Binding a Strand Edge and Neighbouring Helices on an N-Acetyltransferase

An exposed β-strand offers backbone hydrogen bonds that water can satisfy as well as a protein can, so a binder must also fit the side chains around it. This site, on an N-acetyltransferase from Halobacteriales, sets such a strand beside helices with small, hydrophobic and charged residues. The binder is a 69-residue miniprotein.

Target: MDRDTVTGTLRRYEPRDRDAVWHLHRTALSEAGTDPTDVPDIDDLRDVRATYLDTGGEFLVCELERNEPSKRERGERGAKRLARPASDAARESIDGQTGDIVAMGGLAVSDGDGEIPPDAGELLRIAVHPDHQRAGYGSAIVVGLEDAARERGLDRVFLWTAQRQRSAVSFYRSRGYEGTGHRTEGEYELLRFEQALDGDPVTPGVGDE

Starting binder: GTTFTLVRFKNKSGNTYDVFILKSEKDGKERAPMFYYRENENGKVEIYEYLVSKPAAEVKERLEELKSQ

The predicted pose of the binder on its target:
Amino acid sequence: MDRDTVTGTLRRYEPRDRDAVWHLHRTALSEAGTDPTDVPDIDDLRDVRATYLDTGGEFLVCELERNEPSKRERGERGAKRLARPASDAARESIDGQTGDIVAMGGLAVSDGDGEIPPDAGELLRIAVHPDHQRAGYGSAIVVGLEDAARERGLDRVFLWTAQRQRSAVSFYRSRGYEGTGHRTEGEYELLRFEQALDGDPVTPGVGDE
Amino acid sequence: GTTFTLVRFKNKSGNTYDVFILKSEKDGKERAPMFYYRENENGKVEIYEYLVSKPAAEVKERLEELKSQ
């Protein structure tokens, strides 16, 4: 085979993912030059189930398939893992044998009192680990969230992203999202992107060059 | 859930492709949400192709076509 192949699962967040999701969030913000501890409104990542899942939304992760050794590999026991970090959260992530979480994203829906229209869903917390960018994981998350929105009968999805995050802006434009707004919050210029869900997503026609 | 497969290769013309295939466990449909890009000498992305809800045979055929370019 003359290609690299990686497999994994696009799935709903589970409580065991909490520390990995938090780590991915911090890693993505640090790459963008933002201190994650200074970002307001991080309460949703503190309790993903209460914020996204119990409210009718969705939160997805991309988990890489664990590279399992063959049954005859070396015969080594798990005893050497006892030298791992002592942090309970780190140990649970490592000892639970969960594959790496390399991408994530949430779909928030209207709760009747918020700013999300009843016919729309908001995409939030879209992040791809820096070592795995430009490999389709962002597209997989967004496609999964659009599907989740369609399953809920929503007419459109929208999001806000910082204008200075040029890769994110280019990504949504290449997927056919339309710019629908602009605002300033603190130091950040934010762009709003939106896409209708009345069928499959519009495929950007970059061409066959 | 949905399983995914990422296929990464560089074709004969020197273009790098990341072909990401999602397969729904629910109905077996396959989608390739991001297909490929080409980076020029300045790192600018020039090509995207995005497939939505395709049969497995069509996705496989498209991969072979891209490899031959």

All structures and outcomes here come from comparing computed models, and none is measured. Each trial alters the incumbent, the best design so far. Initially, the binder's first strand pairs with the target's Asp4, Val6, Gly8 and Leu10, while its sheet covers the target helix bearing Gly136 and Ala140.

The first trial is V7I, in the binder's first strand, where Val7 grazes the target's Asp4 and Thr5. The variant is predicted to bind more tightly and becomes the incumbent. Ile7 makes the same light contacts, while the binder's Phe35 gains the target's Ser139. Isoleucine adds hydrophobic surface and keeps the β-branching that suits strands, though the local contacts do not explain the gain.

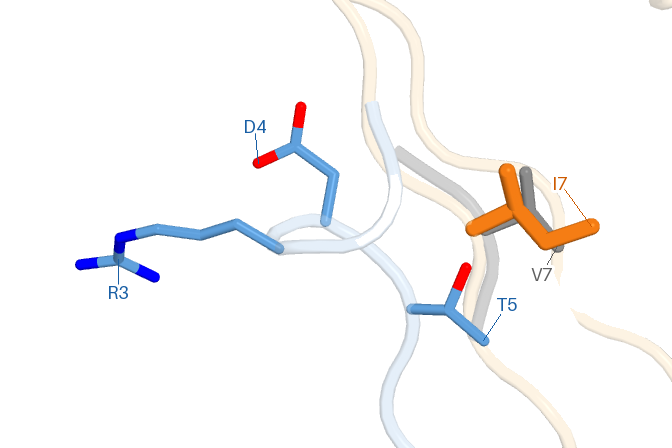
V7I beside the target's Arg3, Asp4 and Thr5, with the old side chain gray, the new one orange and target residues blue. Only one of the repeated predictions is pictured each time, with dashes for its possible hydrogen bonds; some don't hold up in repeat predictions, and the text doesn't count them.

F4Q and R8K alter the same strand. Phe4 lies against the target's Thr7, Gly8, Thr9, Cys62, Leu64 and Tyr137, and both old residues form backbone hydrogen bonds, to Gly8 and Asp4 respectively. With these replacements, the predicted hold loosens greatly, and the incumbent stays. No reliable bound arrangement emerges. Trading a well-surrounded aromatic ring for a polar amide is the likelier cause, but R8K may contribute.

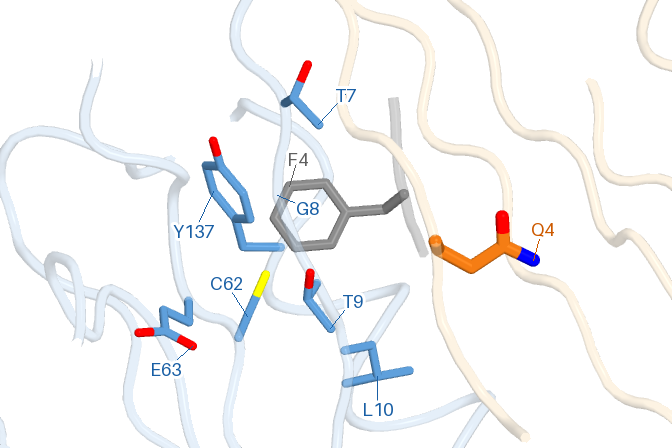
F4Q with the target's Thr7, Gly8, Thr9, Cys62 and Tyr137.

F20L changes a second-strand residue resting on the target's Ala135, Gly136, Tyr137 and Ala140; K67E changes a helix residue with no lasting contact. The pair helps predicted binding and is carried forward. Leu20 keeps all but Ala135, and Glu67 forms a salt bridge with the target's Arg3. The charge pairing, a closer fit of the smaller side chain, or both could be responsible.

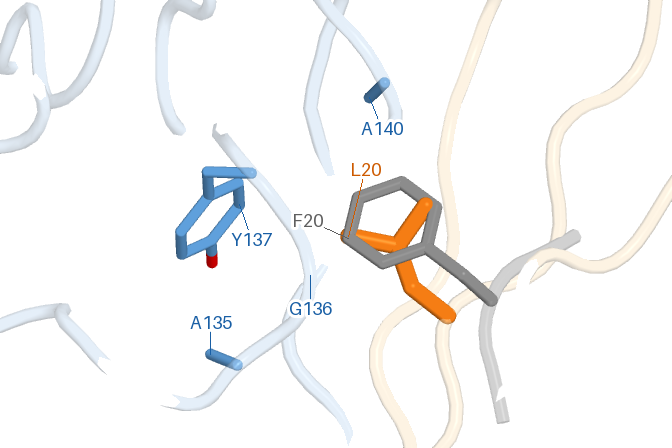
F20L with the target's Ala135, Gly136, Tyr137 and Ala140.

P33M and E49M lie in the third and fourth strands. Pro33 touches the target's Ser139, and Glu49 has no steady partner. This design is predicted to bind far more tightly and becomes the incumbent. The binder shifts, bringing Met33 against the target's Phe171 and Arg175, and Met49 against Ser167, Ser170, Phe171 and Ser174. Flexible nonpolar chains plausibly help by covering this second helix, and removing proline may also regularise the strand.

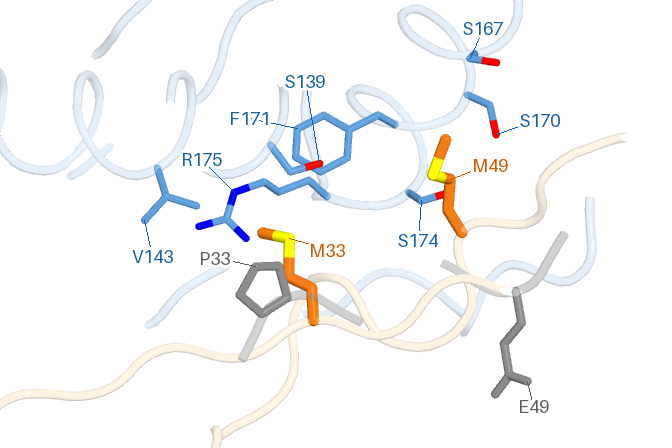
E49M and P33M with the target's Ser139, Ser167, Ser170, Phe171, Ser174 and Arg175.

L20F restores the ring where Leu20 now meets the target's Gly136, Ser139 and Ala140, and E46Q changes a fourth-strand residue without steady contact. Given both, the modelled hold weakens sharply, so neither is kept. Phe20 meets Gly136, Tyr137 and Ala140, while Gln46 brushes Ser170. The binder moves, and its Thr2 and Leu22 lose packing on Leu10 and Ala140 respectively. The ring may be too bulky here, although its effect is not isolated.

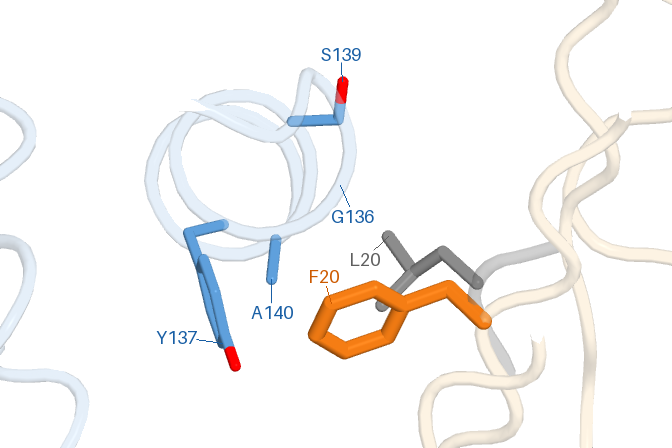
L20F with the target's Gly136, Tyr137, Ser139 and Ala140.

V45L and I47V also sit in the fourth strand. Val45 makes no steady contact, and Ile47 rests on the target's Ala135. Together they help predicted binding and give a new incumbent. Leu45 remains free of the target, and Val47 only grazes Ala135. The binder's Tyr50 takes over Phe171 and Ser174 from Met49, and Phe35 gains Ser139, suggesting that the benefit comes indirectly, as the sheet settles.

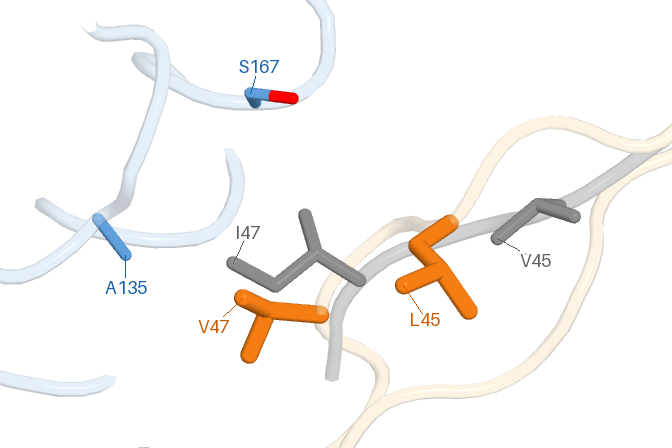
I47V and V45L with the target's Ala135 and Ser167.

I7L rearranges a side chain that now lies against the target's Arg3. The variant is predicted to bind more loosely, and Ile7 stays. Leu7 still touches Arg3, so contacts offer no explanation. Leucine's lack of β-branching may make it less suited to the pairing strand.

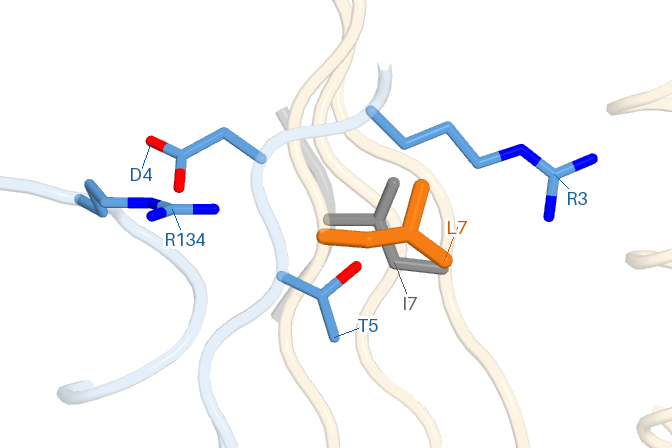
I7L with the target's Arg3, Asp4, Thr5 and Arg134.

V52K changes a loop residue that skims the target's Ser174. With lysine present, the computed hold loosens, and the replacement is dropped. Lys52 barely reaches Pro201 and Thr203. The binder's Tyr50 leaves Phe171 for Arg175, hydrogen-bonding to its backbone, an exchange that may not repay the lost aromatic packing.

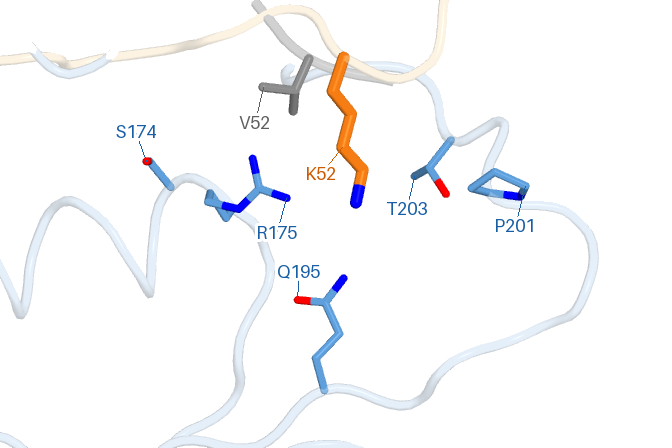
V52K with the target's Ser174, Arg175, Pro201 and Thr203.

S53D changes a loop residue lying on the target's Val202 and Thr203, and A56P a helix residue without steady contact. The pair greatly hinders predicted binding and is discarded. Neither new residue engages the target, and the binder shifts, parting Ile7 from Arg3, Tyr50 from Phe171 and Glu67 from Met1. A carboxylate may suit the valine surface poorly, or proline may distort the binder's helix.

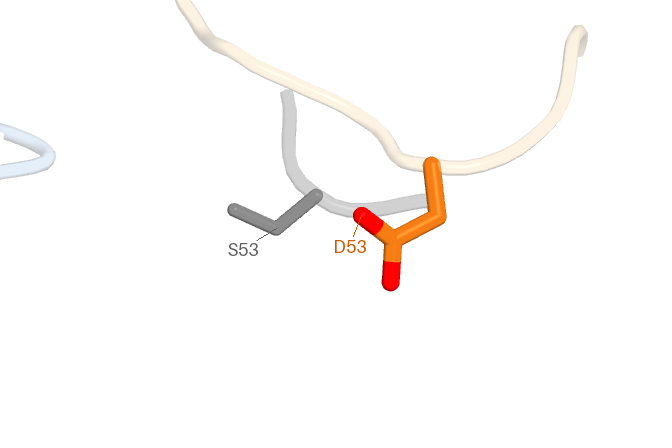
S53D, with the old binder laid onto the new pose and no target residue near enough to draw.

D18E lengthens a second-strand residue that forms a salt bridge with the target's Arg134, while K44E reverses a fourth-strand charge with no steady partner. The design is predicted to bind more loosely, and the incumbent stands. Glu18 keeps the bridge and adds packing on Arg134; Glu44 finds no partner. These contacts do not account for the decline.

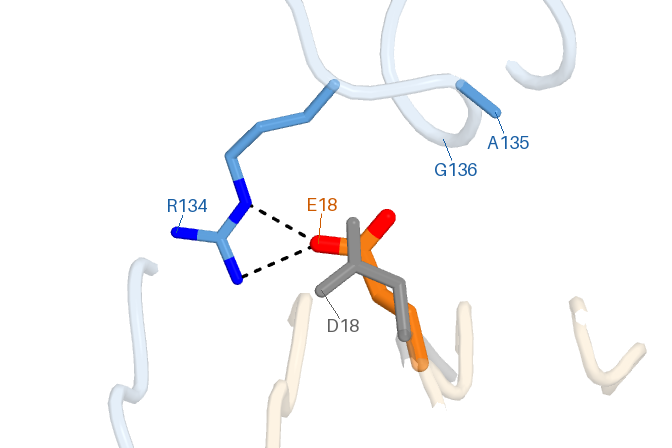
D18E with the target's Arg134, Ala135 and Gly136.

G1S alters the binder's first residue, which grazes the target's Leu10, and Y48E a fourth-strand residue with no lasting contact. With both present, the predicted hold slackens, and neither is retained. Ser1 lies against Arg11, and Glu48 stays unengaged. The binder's Tyr50 again leaves Phe171, bonding to the backbone of Ser174 and Arg175. Perhaps Tyr48 helps to position its neighbour.

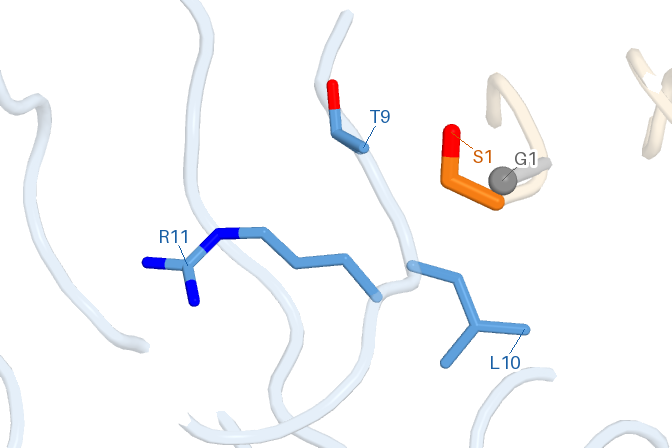
G1S with the target's Thr9, Leu10 and Arg11.

D18E is next combined with V52K, replacing the binder's partner for Arg134 and its light contact with Ser174. The combination hinders modelled binding and is set aside. Glu18 keeps the bridge, Lys52 has no steady contact, and Tyr50 trades the target's Phe171 for Arg175. Since V52K alone behaves similarly, it could explain this result.

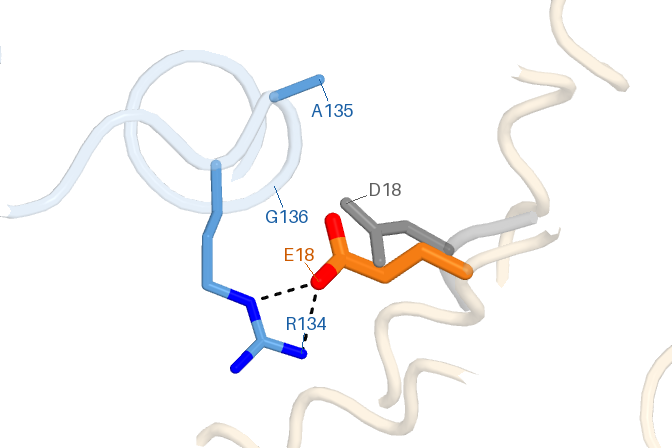
D18E beside the target's Arg134, Ala135 and Gly136.

T3V and V52M replace residues that lightly touch the target's Gly8 and Ser174, respectively. The variant is predicted to bind less tightly, leaving the incumbent in place. Val3 still skims Gly8, Met52 brushes Gly207 and Asp208, and the binder's Glu67 loses Met1. Like lysine, methionine may be too long for position 52, though T3V could share the blame.

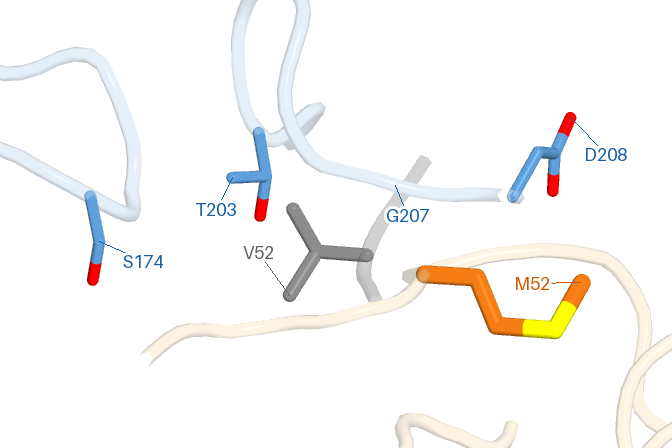
V52M with the target's Ser174, Thr203, Gly207 and Asp208.

D18E, at the bridge to the target's Arg134, is then paired with K54R, at a loop position without steady contact. The predicted hold is about the same, and the incumbent remains. Glu18 bridges and packs against Arg134, while Arg54 stays free. Either acid therefore seems acceptable, which points to the accompanying replacements in the earlier D18E trials.

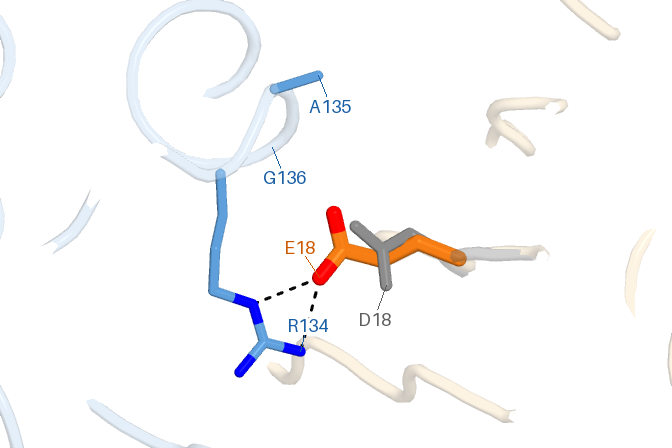
D18E and the target's Arg134, Ala135 and Gly136.

D18N removes the charge facing the target's Arg134, and L20M replaces the leucine on Gly136, Ser139 and Ala140. The pair severely hinders predicted binding and is not adopted. Asn18 hydrogen-bonds to the Arg134 backbone in place of the salt bridge, Met20 touches Gly136 and Tyr137, and the binder's Leu6 loses Arg134 and Gly136. Lost charge pairing and a poorer fit to the helix are both plausible causes.

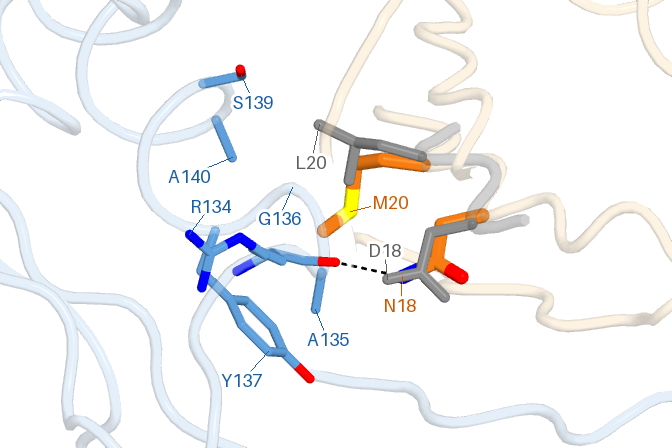
L20M and D18N with the target's Arg134, Gly136, Tyr137, Ser139 and Ala140.

The best design carries V7I, F20L, P33M, V45L, I47V, E49M and K67E. Its interface is modelled with confidence, and it is predicted to bind far better than the starting binder.

Final binder: GTTFTLIRFKNKSGNTYDVLILKSEKDGKERAMMFYYRENENGKLEVYMYLVSKPAAEVKERLEELESQ

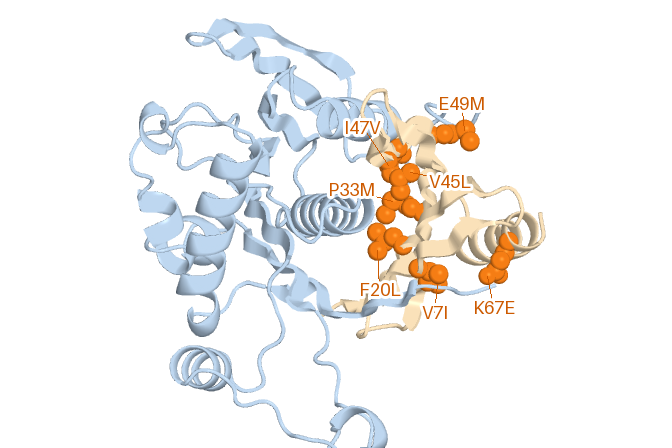
The final complex, with the target pale blue, the binder pale orange and side chains that differ from the start as orange spheres.

The predictions favor a binder strand paired along the target's Asp4 to Leu10, with an aromatic ring at position 4 against Cys62, Leu64 and Tyr137, and isoleucine at position 7. Over the target's Gly136 to Val143, they favor nonpolar side chains: Leu20, Leu22, Met33 and Phe35. The binder's Tyr50 is best kept on the target's Phe171, and Ser53 on Val202 and Thr203. Methionine at position 49 arrives with a large predicted gain, although its early contacts do not all persist.

Complementary charges complete the modelled interface: an acid at binder position 18 for Arg134, Glu64 and Glu67 for Arg3, and Arg31 for Asp147. The predictions argue directly against leucine at position 7 and lysine at 52. From paired replacements only, they also discourage a polar residue at 4, a neutral one at 18, phenylalanine or methionine at 20, and aspartate at 53 combined with proline at 56.